Tuning a nanobody against LYR motif-containing protein 9

The target is LYR motif-containing protein 9, and the site is a helical surface that mixes hydrophobic and charged side chains.

Target sequence: MAPLRGAELVQTPLQLYRYLLRCCRQLPTKGIQEHYKHAVRQSFQVHSDEDNPERIQQIIRRAIEDADWIMNKYKKQN

Starting nanobody: QVQLVESGGGLVQAGDSLRLACAASGITVSSYTMGWFRQAPGKEREYIARISRSGGSTYYADSVKGRYTISRDNAKNTAYLQMNSLKPEDTANYYCAASRLEWFAVLEDDWDYWGQGTQVTVSS

Backbone model:
Amino acid sequence: MAPLRGAELVQTPLQLYRYLLRCCRQLPTKGIQEHYKHAVRQSFQVHSDEDNPERIQQIIRRAIEDADWIMNKYKKQN
Amino acid sequence: QVQLVESGGGLVQAGDSLRLACAASGITVSSYTMGWFRQAPGKEREYIARISRSGGSTYYADSVKGRYTISRDNAKNTAYLQMNSLKPEDTANYYCAASRLEWFAVLEDDWDYWGQGTQVTVSS
Repeated sequence: MAPLRGAELVQTPLQLYRYLLRCCRQLPTKGIQEHYKHAVRQSFQVHSDEDNPERIQQIIRRAIEDADWIMNKYKKQN
Repeated sequence: QVQLVESGGGLVQAGDSLRLACAASGITVSSYTMGWFRQAPGKEREYIARISRSGGSTYYADSVKGRYTISRDNAKNTAYLQMNSLKPEDTANYYCAASRLEWFAVLEDDWDYWGQGTQVTVSS
């Protein structure tokens, strides 16, 4: 399950980066947003040289799963 | 139920090395991001090291970078923290933690399971 619309459209690292930053902006405080923005940047630096298409898609799926879990942690609703 | 049990702490002298182990039960270490935290008396808990569940990514705090190495042995279902060139300021209670998250275990409440801690004391 995706925390924001368009997760199913994320196919490239740049699209993932933009998607994750959109997720960060939904977090409840600026302090929390900045902690996760740092994590997003570090993760992209670590994986910046990956060129295997299957591994890139696995990375994208796992990042979206992580984002979903974190976003749901800060939601209490319904 | 999940348990993380740290071992390997003790009293050592500055310059010595120690290897901490975190034996897990109830989870498979290879399926979790494993991390180490420490807390010195009177201070906030410090996040010091992480190895991602895929094994492709590690993190070290600047205070320990170059001196500490996190690793894991999936066959023994155990994570390790090798600590070299220990200093008195490394004195702390050391905690192992595990998270389902691959990338974004950043804040303390991103970690699902915690050990009880093992004390490391470094004398000058």

All structures and binding effects here are computed, not measured. Numbering runs sequentially along each chain.

The nanobody starts out leaning on its third binding loop, CDR3. Its W103 and F104 nestle against the target's helices, while D109 and D110 form salt bridges with target K73.

1. Does binding go down after G56S? No, it is predicted to stay level. G56, in the binder's CDR2 loop, only grazes target V46, so there may be little to lose. The variant has no reliable pose, and the starting design remains the current lead.

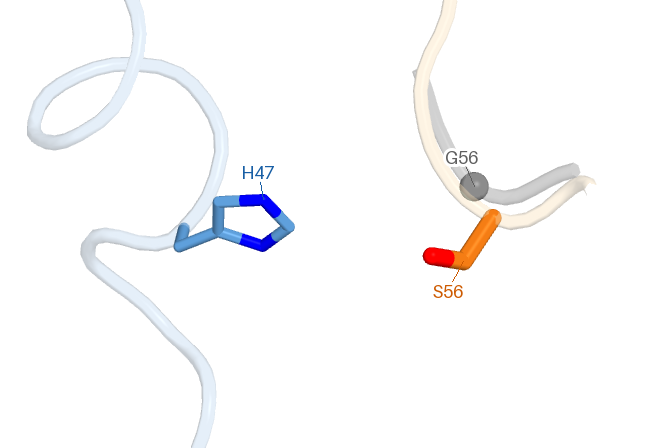
G56S near target H47, with the old side chain gray, the new one orange and the target blue. Each close-up shows one of several predicted models, with close polar atoms joined by dashes; the description keeps to bonds found in a majority of the models.

2. Should R100E/V106L be avoided? Yes, predicted binding drops. Binder R100 rests on target W69, and V106 on target H35 and Y36. Either charge reversal or extra bulk could disturb these contacts, but the mutations come together and their pose is uncertain.

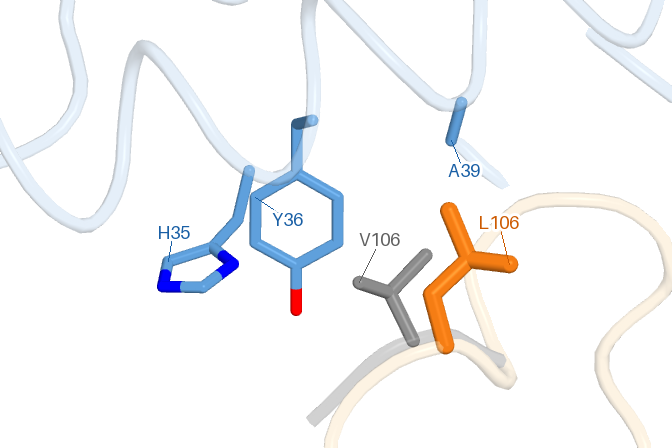
V106L laid onto the earlier pose, beside target H35, Y36 and A39.

3. Is R100H/F104W/D109S an improvement over the current lead? No, it is computed to be on par. It alters the residues facing target W69, the hydrophobic pocket around L20 and V40, and K73. Gains and losses might cancel, though no dependable pose shows this.

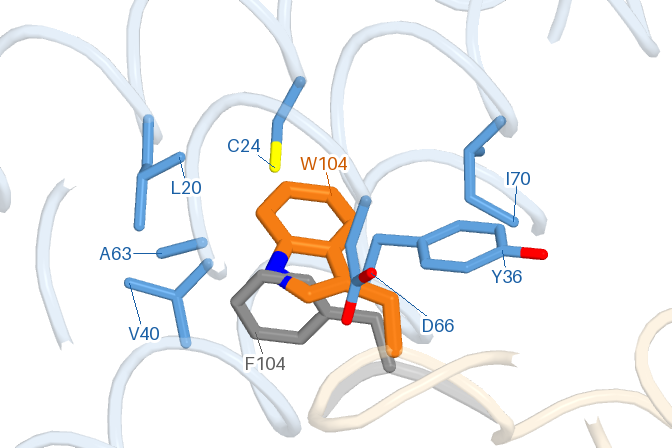
F104W among target L20, Y36, V40 and I70.

4. Does D109S/D110Q bind better or worse? Better, in the prediction, and it becomes the current lead. Both binder positions trade salt bridges with target K73 for hydrogen bonds to target H35. The pose shifts, bringing binder W103 against target L16 and L20, and binder Y59 against target V46. This new packing may outweigh the lost charge pairing.

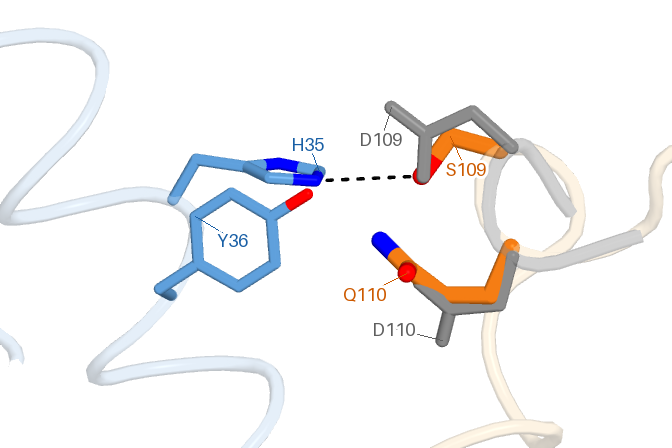
D109S/D110Q near target H35 and Y36, with the old binder laid onto the new pose.

5. Does F104L make the association less stable? No, modelled stability is about the same, and F104 stays. Leucine keeps target A39, V40 and D66 but no longer reaches L20 or I70. A smaller hydrophobic side chain apparently suffices.

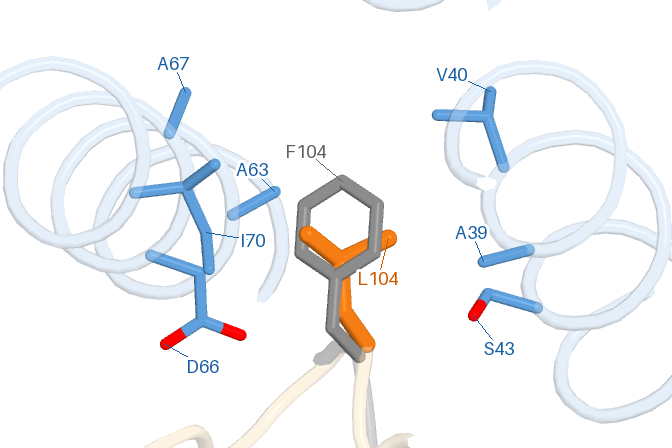
F104L beside target A39, V40, D66 and I70.

6. Is R50L/R100M/L107Q harmful or helpful? Harmful, the prediction suggests. In the current lead, R50 only brushes the target, R100 lies on target W69, and L107 meets target H38 and A39. Removing positive charges or making position 107 polar could hurt, but the variant cannot be placed reliably.

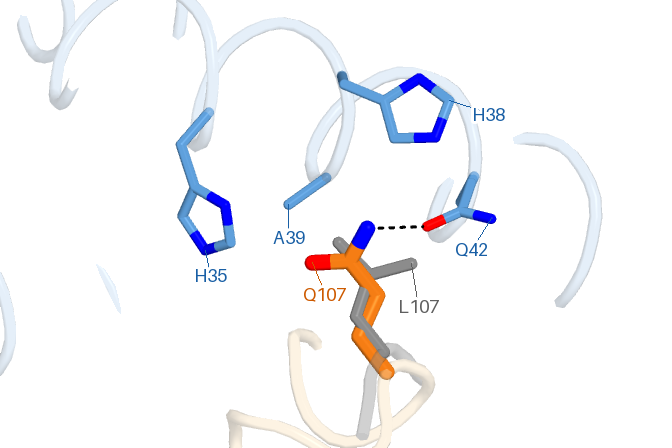
L107Q near target H35, H38, A39 and Q42.

7. Does binding go down after F104W alone? Yes, it is predicted to fall. Binder F104 fits among target L20, A39, V40 and I70. Tryptophan's double ring may be too bulky in this design, although there is no trustworthy pose to confirm it.

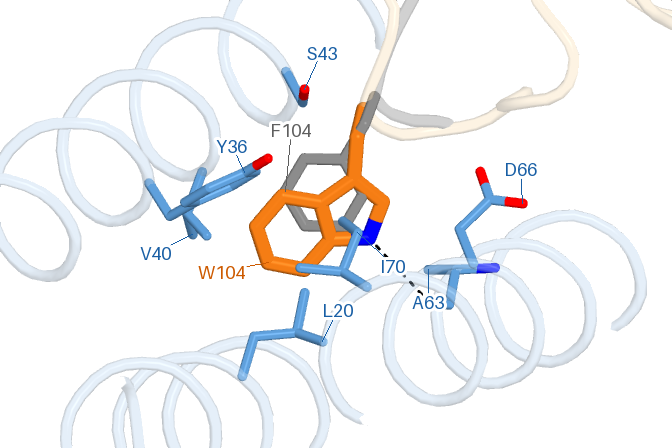
F104W among target L20, V40, S43 and I70.

8. Should E102Y be avoided? On the current lead, yes: computed binding drops. Tyrosine keeps the packing against target R62 and the backbone hydrogen bond to target D66. Losing a negative charge near that arginine may matter, as may binder L107 leaving target H38.

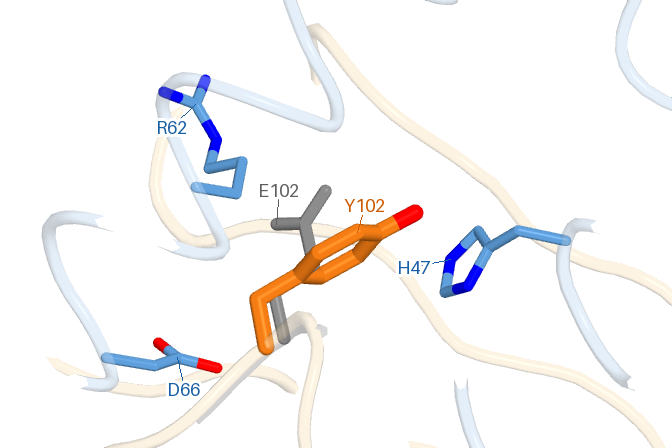
E102Y beside target H47, R62 and D66.

9. Is R100H/F104W an improvement? No, it is a predicted step backward. The mutations affect the contacts with target W69 and the hydrophobic pocket, and leave the pose unresolved. F104W already fares worse alone, so histidine need not be to blame.

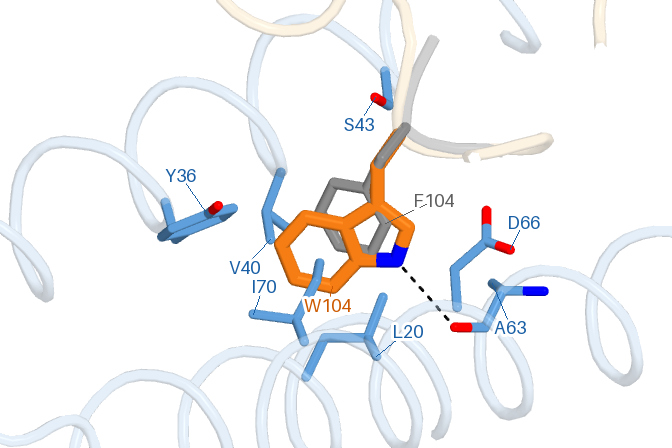
F104W with target L20, Y36, V40 and D66.

10. Does E102Y/W103Y/Q110D bind better or worse? Better, as modelled, and all three carry forward. In a shifted pose, binder Y103 lies against target H47, I59, R62 and A63, away from L16 and L20. Restored D110 regains its hydrogen bond to target Y36 and salt bridge with K73. No mutation earns sole credit, but E102Y, unfavorable alone, can evidently belong to a favorable combination.

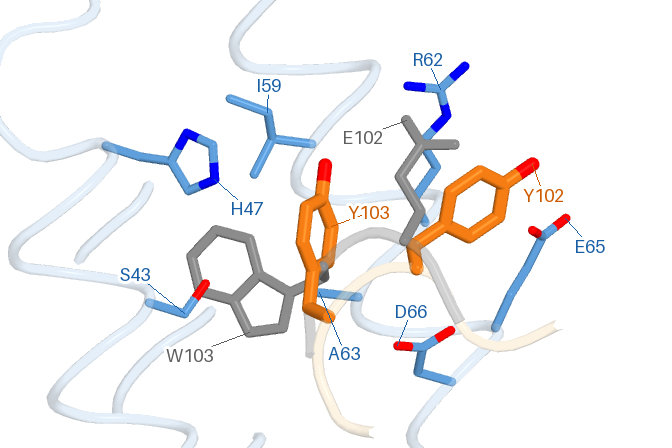
E102Y/W103Y near target H47, I59, R62 and D66.

11. Does L101M/F104Y/L107T make the association less stable? Yes, predicted stability falls sharply. Binder M101 and Y104 keep their predecessors' contacts, while T107 largely loses leucine's packing against target I32, H35 and Y36. That loss could be responsible, as could burying tyrosine's hydroxyl in a greasy pocket.

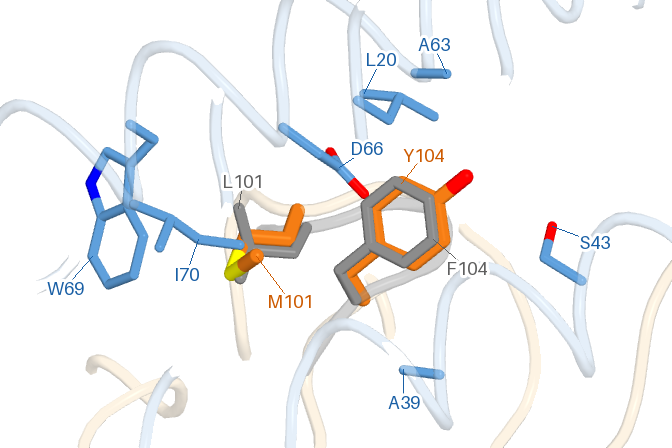
L101M/F104Y beside target L20, D66, W69 and I70.

12. Is R100H harmful or helpful? Helpful, by the prediction, and it joins the current lead. Histidine preserves arginine's packing against target W69 and adds a hydrogen bond to it. A compact ring that can do both probably suits this spot better than a long, flexible chain.

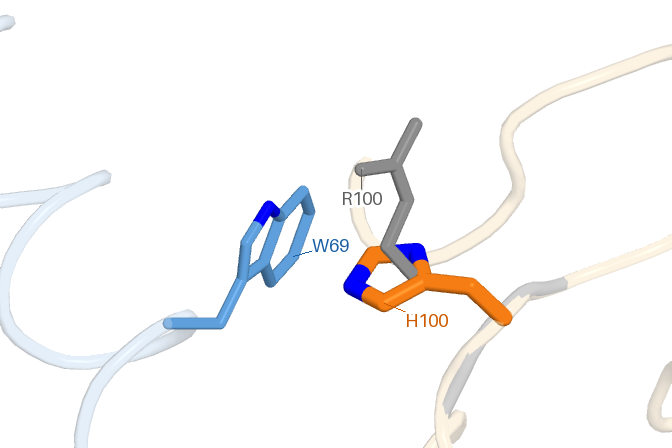
R100H beside target W69.

13. Does binding go down after W111Y? No, predicted binding goes up instead, and Y111 is kept. Neither residue steadily touches the target, so the effect is presumably indirect. Elsewhere, binder Y59 gains target V46 and binder V106 gains target A39, while binder Y103 loses target H47.

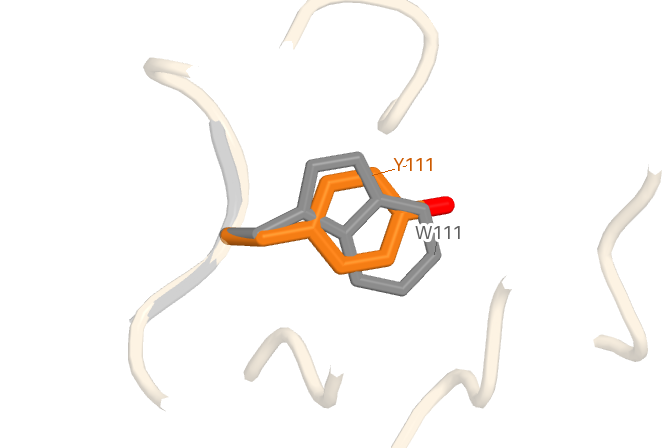
W111Y, with no target residue close enough to draw.

14. Should L101Q be avoided? Yes, modelled binding drops. Glutamine still touches target D66, W69 and I70, but its polar amide probably suits the latter two less well than leucine does. Binder F104 also loses its backbone hydrogen bond to target D66, and new contacts elsewhere apparently fail to compensate.

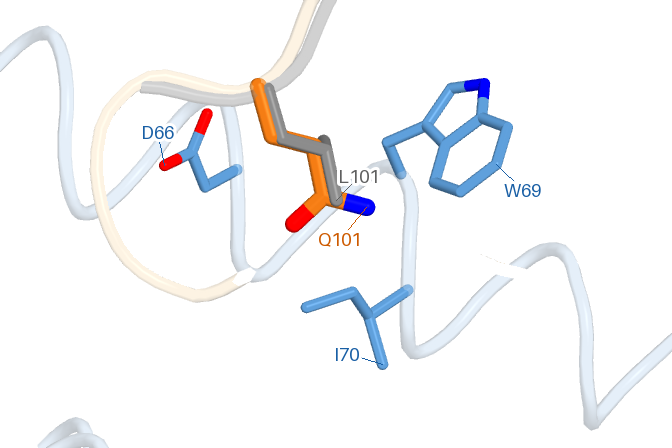
L101Q against target D66, W69 and I70.

15. Is H100D an improvement over the current lead? No, it is computed to be a step backward. Histidine's packing and hydrogen bond with target W69 both disappear. Aspartate, short and negatively charged, is likely a poor partner for that aromatic ring.

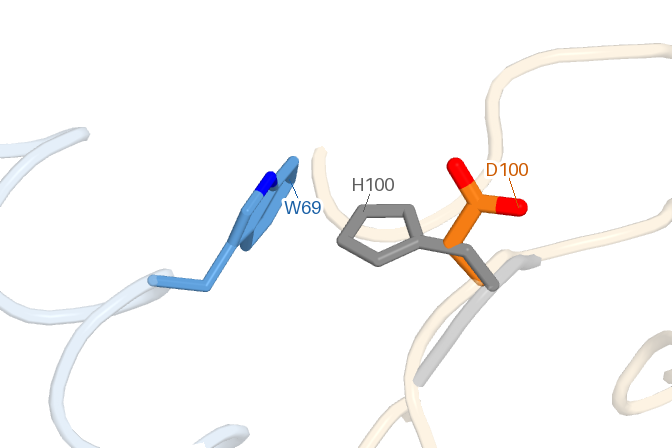
H100D near target W69.

16. Does Y103I/F104R bind better or worse? Far worse, in the prediction. The binder gives up the rings that meet target I59 and R62 and fill the pocket around target L20 and V40. Burying arginine's charge there would be costly, but the pose is uncertain and isoleucine may contribute too.

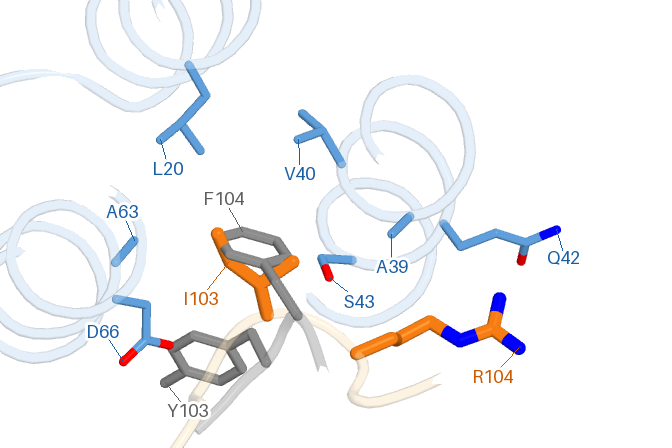
Y103I/F104R among target L20, V40, A63 and D66.

17. Does Y103F make the association less stable? No, expected stability is about the same, so Y103 stays. Phenylalanine keeps the contacts with target I59, R62, A63 and D66 and adds H47, suggesting that the hydroxyl is dispensable.

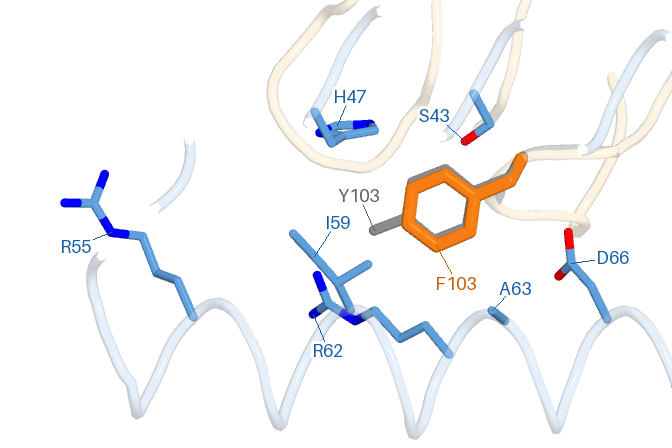
Y103F beside target H47, I59, R62 and A63.

The best design is the one from trial 13, which carries R100H/E102Y/W103Y/D109S/W111Y relative to the start. It is predicted to bind far better than the starting nanobody, with a confidently modelled interface.

Final sequence: QVQLVESGGGLVQAGDSLRLACAASGITVSSYTMGWFRQAPGKEREYIARISRSGGSTYYADSVKGRYTISRDNAKNTAYLQMNSLKPEDTANYYCAASHLYYFAVLESDYDYWGQGTQVTVSS

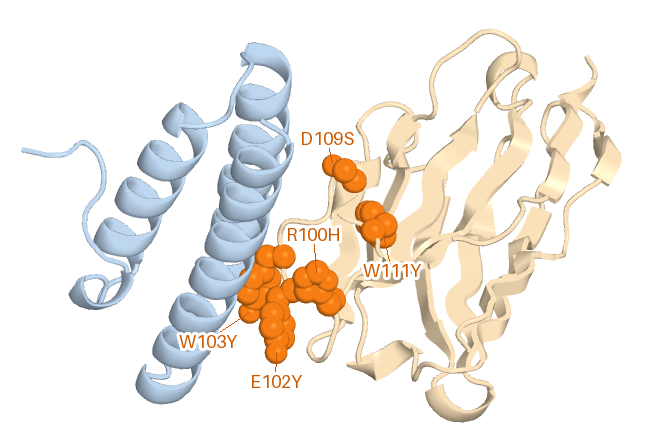
The final complex, with the target pale blue, the binder pale orange and side chains that differ from the start as orange spheres.

What does this target want from a binder? The predictions favor a CDR3 with a hydrophobic center, whose backbone at positions 102 to 104 hydrogen-bonds to target D66. Binder position 104 suits phenylalanine, with leucine on par where tried, and 103 suits tyrosine or phenylalanine against target I59, R62 and A63. Leucine at 101 covers target W69 and I70, and histidine at 100 both packs against and hydrogen-bonds to W69.

Around that center, the predictions favor keeping binder V106 and L107 against target H35 and Y36, with binder S109 and D110 as polar partners for target K73. Tyrosine at 111 seems to help indirectly, while tyrosine at 102 is supported only in combination. They argue against aspartate at 100, glutamine at 101 and tryptophan at 104. Tyrosine or arginine at 104 and polar residues at 107 also look risky, though that evidence comes only from combined mutations.